Designing an antibody against a PqqD family protein

This site on a PqqD family protein from Microbacterium mixes acidic side chains with small helical residues and an exposed loop. A binder must displace water from these groups and offer enough packing and hydrogen bonding in return. Ours is an antibody Fv, with heavy chain HC and light chain LC. All structures and binding effects here are computed rather than measured.

Target sequence: MKRVRPSDQCAVIDDDGVVYVAPLPDGPILVLDGVSALIWQTVCDSQIDDAVAYVADATGQRPEDIAGHVDAFVTDLVRRGALVVDDHG

Starting design: VH: EVQLVESGGGLVQPGRSLKLSCLASGSTSSFLTLKWIRQAPGKGLEWVASIFLRDSKTYYADTVKGRFTISRDNARNTLYLQMTSLRSEDTALYYCAATAIYNSYPVIDFWGPGTVVTVSS VL: EIVLTQSPTTMAASPGEKVTLNCLASSSVSYITWYQQKSGASPKLWIYGTSNLASGVPNRFSGSGSGTSYSLAISSMEAEDVATYYCLHRESGSRLTFGAGTKLELK

Numbering is sequential along each chain. Binder residues are marked HC or LC, and unmarked residues belong to the target.

We begin with HC Phe52 to His and LC Glu91 to Gly. The phenylalanine, in CDR-H2, lies against Tyr54, Asp57 and Ala58, while the CDR-L3 glutamate only grazes the target. My read on this pair is probably no real difference in predicted affinity, so the starting design remains the current lead. Histidine keeps only Ala58, but HC Arg54 reaches Ile48, perhaps compensating.

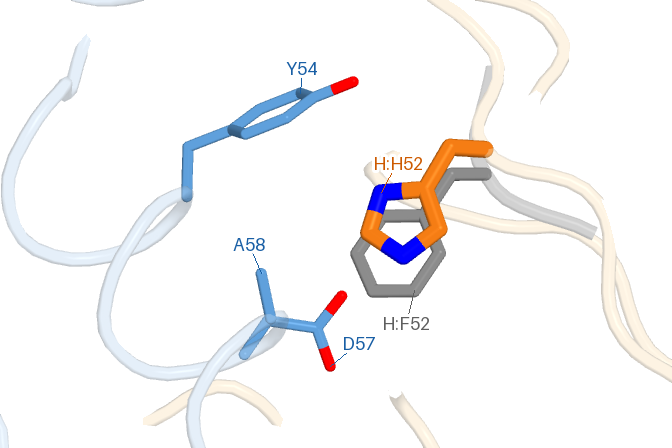
HC Phe52 to His beside Tyr54, Asp57 and Ala58, with the old side chain gray, the new orange and target residues blue. The close-ups each come from a single predicted structure, whose polar contacts are dashed; only those that persist from model to model count as bonds in the text.

Next come HC Leu32 to Ile and LC Ser30 to Asn. The CDR-H1 leucine covers Ala53 and Tyr54, and the CDR-L1 serine's backbone hydrogen-bonds to Arg62. Swap these in and the binder is predicted to be stronger, becoming the current lead. Isoleucine extends its packing to Asp57 and asparagine bonds to the Gly60 backbone, although HC Tyr105 loses its bond to Arg62. Either mutation could be responsible.

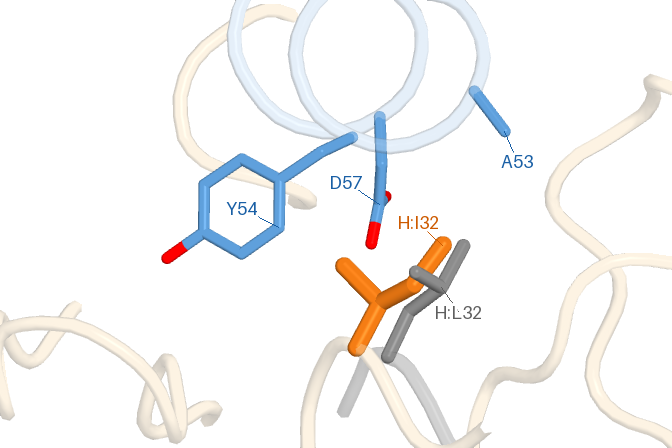
HC Leu32 to Ile beside Ala53, Tyr54 and Asp57.

Now take HC Thr33 to Lys and HC Tyr105 to Lys. The threonine brushes Asp57, while the CDR-H3 tyrosine rests on Pro63 and bonds to Glu64. Against this target, the mutant is predicted to bind far worse than the current lead. No reliable pose emerges, suggesting that positive charge alone is not enough on this acidic surface.

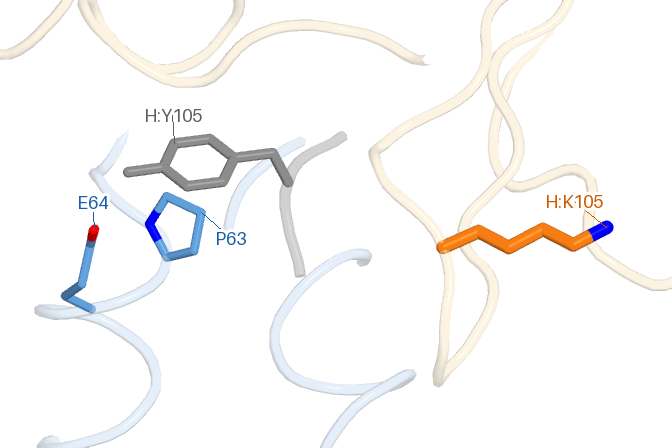
HC Tyr105 to Lys, overlaid on the earlier pose, near Pro63 and Glu64.

Consider HC Phe52 to Tyr alone, adding a hydroxyl to the ring that meets Tyr54, Asp57 and Ala58. In terms of predicted binding, this is neither a gain nor a loss, and it is not kept. Tyrosine bonds to Asp57, but LC Ser94 loses its backbone bond there and some packing disappears, so the changes may cancel.

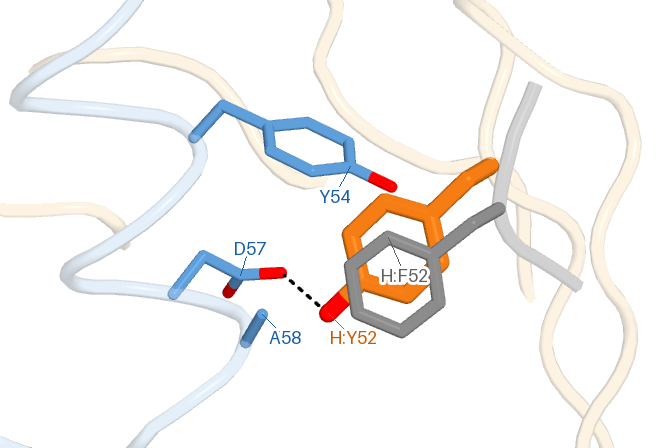
HC Phe52 to Tyr beside Tyr54, Asp57 and Ala58.

Another mutant combines HC Arg54 to Tyr and HC Pro106 to Tyr. The arginine forms a salt bridge with Asp45 and contacts Gln41, Thr42 and Tyr54; the proline sits on Ala56 and Asp57. I read this as a large loss in predicted affinity. The pose is uncertain, but removing a charge pair and crowding the helix are both plausible costs.

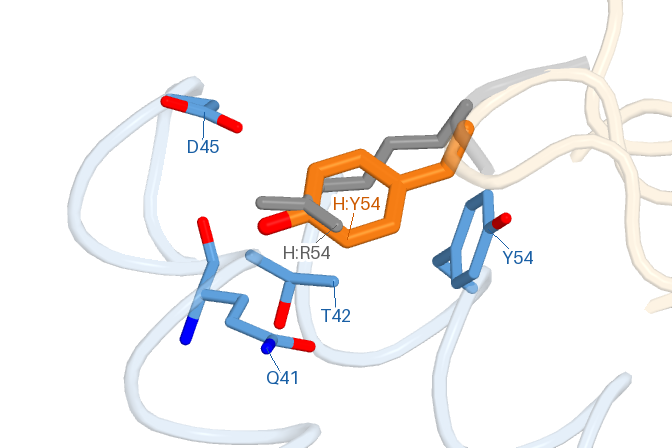
HC Arg54 to Tyr, overlaid on the earlier pose, near Gln41, Thr42, Asp45 and Tyr54.

HC Ile32 to Val and LC Gly93 to Ala each change one carbon. The isoleucine spans Ala53, Tyr54 and Asp57, and the glycine bonds backbone to backbone with Ala58. Make both swaps and the binder is expected to be far weaker, with no dependable pose. Valine may leave a gap, or alanine may disfavor a backbone shape that glycine allows.

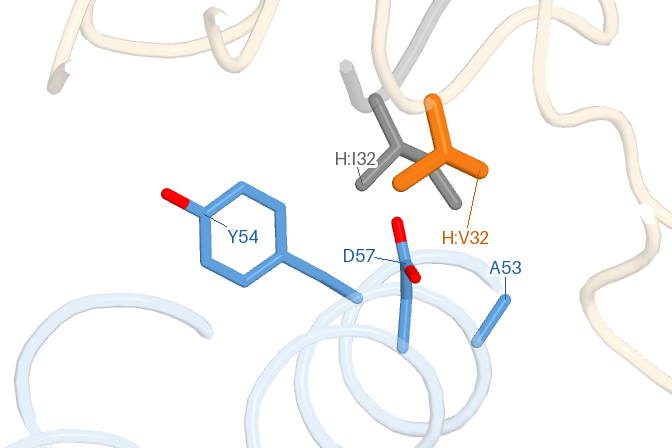
HC Ile32 to Val beside Ala53, Tyr54 and Asp57.

We turn to HC Phe52 to Leu with LC Arg90 to His. Both original residues touch Asp57, the arginine through a salt bridge. Toward the target, this mutant is modelled as a far worse binder. It cannot be placed reliably, but histidine, shorter and mostly neutral, is unlikely to preserve that bridge, and losing the aromatic ring may also matter.

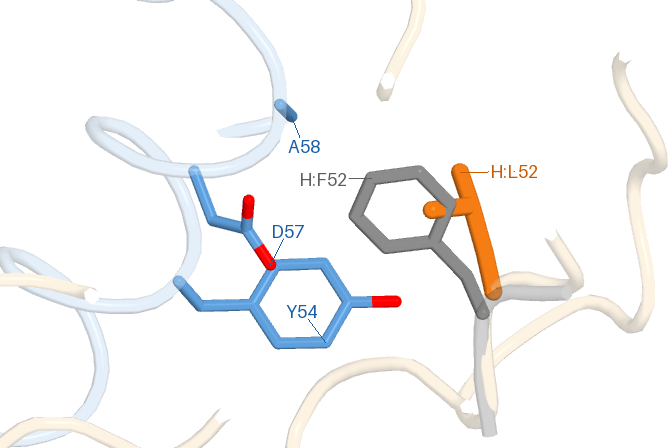
HC Phe52 to Leu, overlaid on the earlier pose, near Tyr54, Asp57 and Ala58.

HC Pro106 to Ile alters the CDR-H3 residue lying over Ala56 and Asp57. For predicted binding, it is a step backward. Isoleucine adds Pro63 and hydrogen bonds appear elsewhere, but HC Ile32, HC Arg54 and HC Ile101 each lose some packing. Proline's compact, rigid ring probably helps seat the surrounding loops.

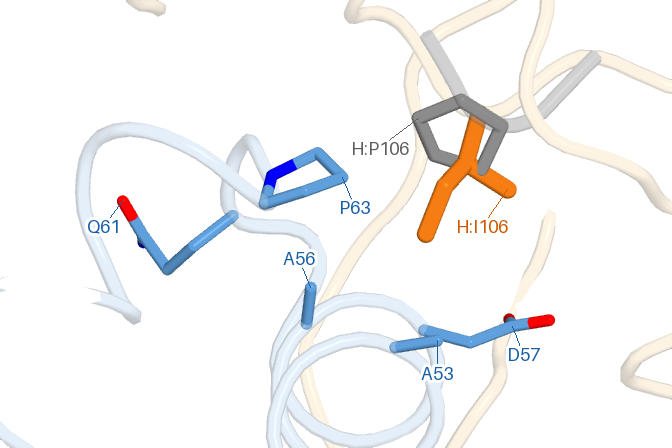
HC Pro106 to Ile near Ala56, Asp57 and Pro63, with the old binder overlaid on the new pose.

Now HC Phe52 to Leu accompanies LC Asn30 to Met. The ring covers Tyr54, Asp57 and Ala58, and the amide bonds to the Gly60 backbone. My read is a large drop in expected affinity. No convincing pose is found; methionine cannot donate the amide's hydrogen bond, and leucine may fit the helix poorly.

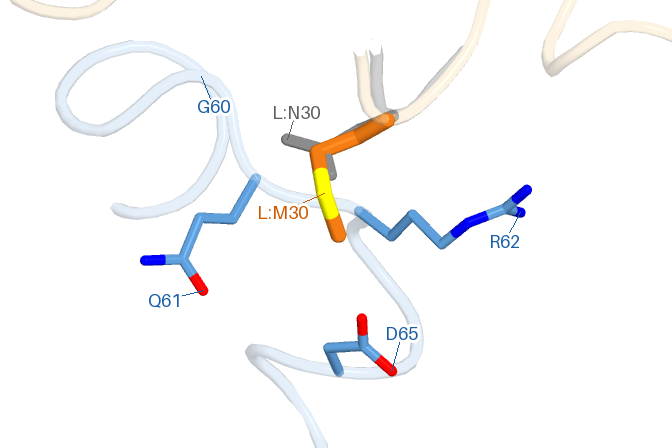
LC Asn30 to Met beside Gly60, Gln61 and Arg62.

In CDR-H2, try HC Leu53 to Asn and HC Asp55 to Asn. The leucine has no steady target contact, and the aspartate skims Tyr54. Put these in and the binder ends up weaker in the prediction. Both asparagines only graze Tyr54. HC Arg54 trades Gln41 for Gln47 and Ile48, while HC Phe52 and LC Ser94 lose contacts with Asp57, suggesting an indirect effect through loop shape.

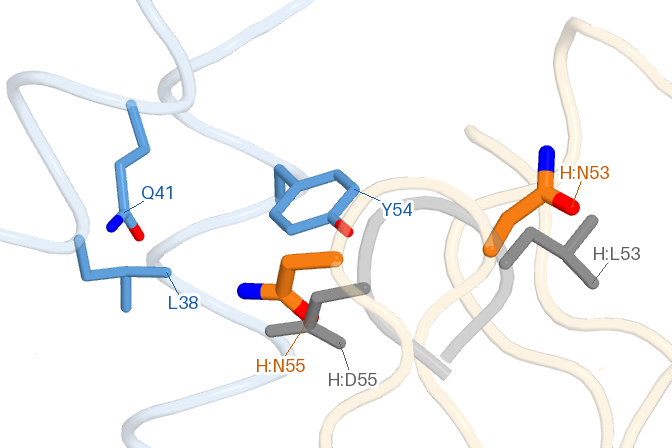
HC Leu53 to Asn and HC Asp55 to Asn near Leu38, Gln41 and Tyr54.

HC Phe52 to Tyr returns, paired with LC Glu91 to Ser. The ring lies on Tyr54, Asp57 and Ala58; the glutamate lightly touches Asp57, Thr59 and Gly60. Against the target, this mutant is predicted to bind better, and both mutations carry forward. Tyrosine retains the packing and bonds to Asp57 and the Ala58 backbone. Since tyrosine alone made no difference, the serine appears to matter, perhaps by removing a negative charge near Asp57.

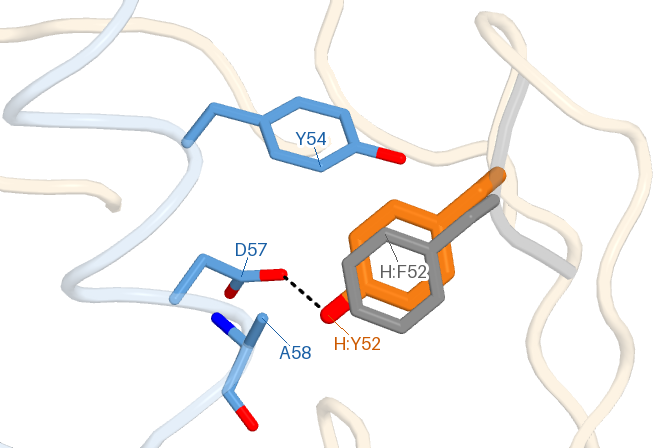
HC Phe52 to Tyr with Tyr54, Asp57 and Ala58.

From this lead come HC Tyr52 to His and LC Ser92 to Leu. The tyrosine bonds to Asp57 and Ala58, and the serine rests against Thr59. In computed binding, this is a long step backward. Leucine keeps Thr59 and adds a backbone bond, but histidine scarcely reaches the helix. Losing tyrosine's contacts is a likely cost, though histidine was tolerated earlier and leucine may share the blame.

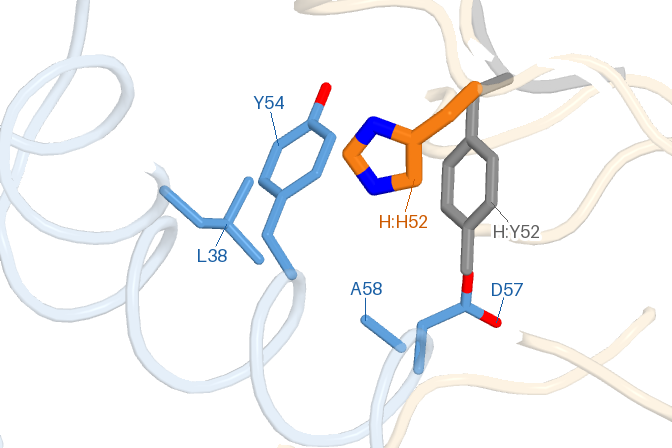
HC Tyr52 to His beside Tyr54, Asp57 and Ala58.

Next are HC Ser104 to Ile and LC Asn30 to Asp. The serine brushes Ala53 and Pro63, while the asparagine engages the Gly60 backbone and Arg62. My read here is a large predicted loss of affinity, with no trustworthy pose. Aspartate cannot donate a hydrogen bond to a backbone carbonyl, and isoleucine may crowd CDR-H3.

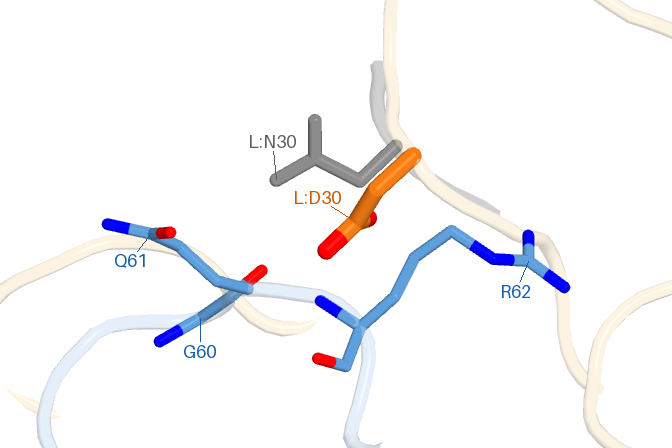
LC Asn30 to Asp, overlaid on the earlier pose, near Gly60, Gln61 and Arg62.

LC Ser92 to Gly removes the side chain touching Thr59. Swap it in and the binder is expected to bind much like the current lead, which stays. Glycine makes only glancing contact, so the serine's packing probably contributes little.

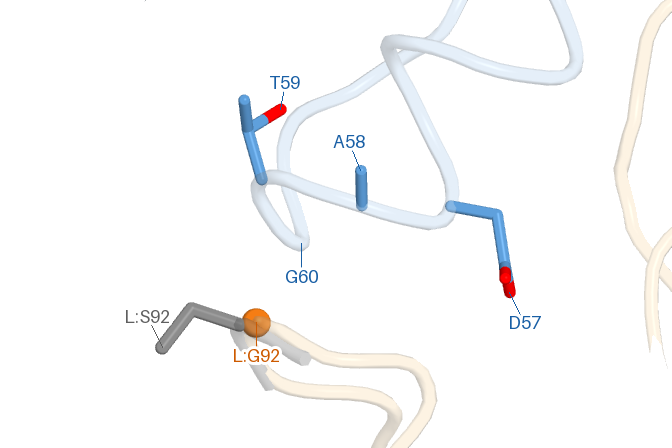
LC Ser92 to Gly beside Asp57, Ala58, Thr59 and Gly60.

HC Ile101 to Pro changes a CDR-H3 residue lying on Asp50 and Ala53. For this target, the mutant is a better predicted binder and becomes the current lead. Proline keeps both contacts, HC Ser104 gains a hydrogen bond to Asp50, and HC Arg54 exchanges Thr42 for Ile48. The ring may hold the loop in a shape suited to binding.

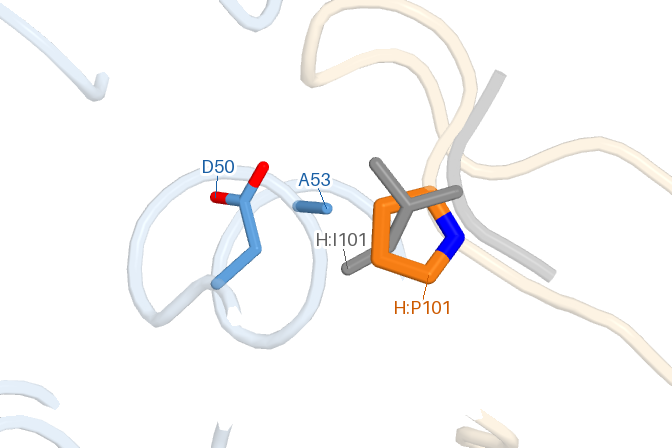
HC Ile101 to Pro beside Asp50 and Ala53.

HC Thr33 to Tyr enlarges a CDR-H1 residue that just reaches Asp57. In terms of modelled binding, it is a major step backward. The new tyrosine packs against Asp57 and bonds to it, but HC Ile32 and HC Tyr52 lose their hold on that residue. The added bulk seems to displace better partners.

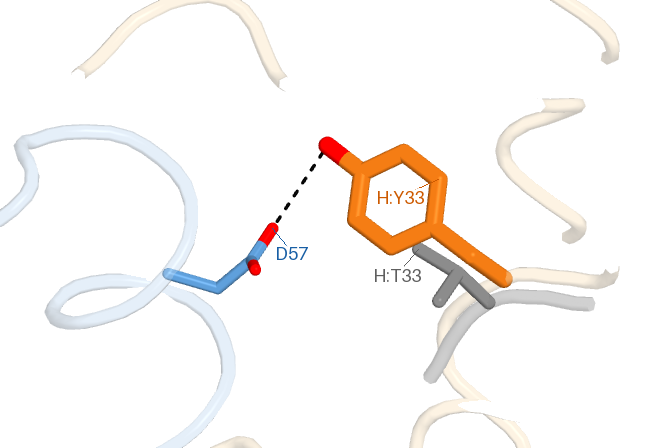
HC Thr33 to Tyr beside Asp57.

LC Ser91 to Thr adds a methyl group where serine grazes Asp57 and Gly60. My read is probably no real change in predicted affinity, so serine stays. Threonine's contacts are equally faint, suggesting that the methyl has little to press against.

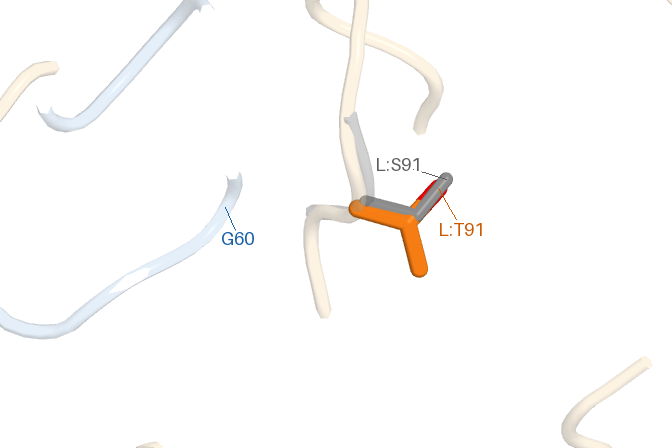
LC Ser91 to Thr near Gly60.

LC Ser91 to Asn places an amide at the same spot near Asp57 and Gly60. With this swap the binder is predicted to match the current lead, and serine again stays. Contact remains marginal, so several small neutral residues seem acceptable here.

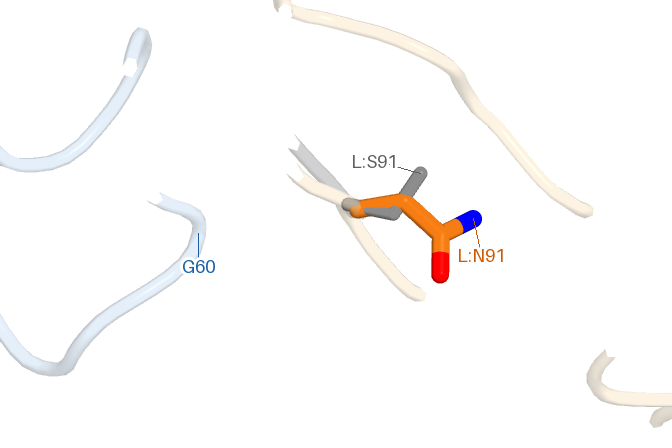
LC Ser91 to Asn near Gly60.

The best design carries HC Leu32 to Ile, HC Phe52 to Tyr, HC Ile101 to Pro, LC Ser30 to Asn and LC Glu91 to Ser. It is predicted to bind far better than the start, with a confidently modelled interface.

Final design: VH: EVQLVESGGGLVQPGRSLKLSCLASGSTSSFITLKWIRQAPGKGLEWVASIYLRDSKTYYADTVKGRFTISRDNARNTLYLQMTSLRSEDTALYYCAATAPYNSYPVIDFWGPGTVVTVSS VL: EIVLTQSPTTMAASPGEKVTLNCLASSSVNYITWYQQKSGASPKLWIYGTSNLASGVPNRFSGSGSGTSYSLAISSMEAEDVATYYCLHRSSGSRLTFGAGTKLELK

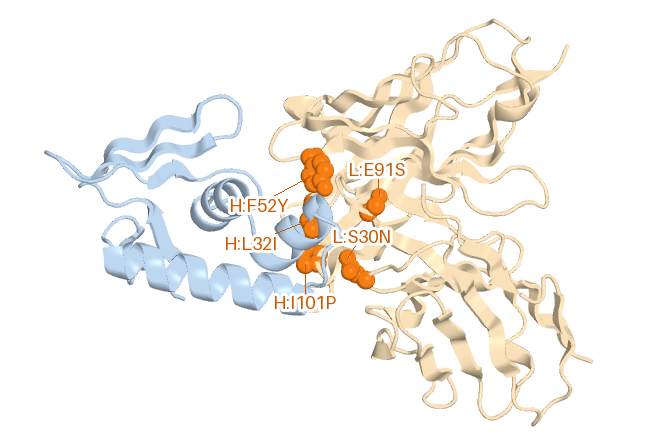
The whole final complex, target pale blue and binder pale orange, with mutated side chains as orange spheres.

The predictions favor a binder organized around target Asp57, with branched hydrophobic packing from HC Ile32, a ring and hydroxyl from HC Tyr52, and a positive charge from LC Arg90. They favor rigid prolines at HC positions 101 and 106 against the helix region. At the edges, the preferred design pairs HC Arg54 with Asp45, lays HC Tyr105 over Pro63 and Glu64, and meets the target's backbone with the amide of LC Asn30 and the backbone of LC Gly93. Small neutral residues suit LC positions 91 and 92.

The clearest things to avoid, by these predictions, are bulk at HC position 33 and a larger residue in place of HC Pro106. Removing the salt bridges or the hydrogen bond donor at LC position 30, or putting leucine at HC position 52, also looks unfavorable, although those mutations were tested only in pairs.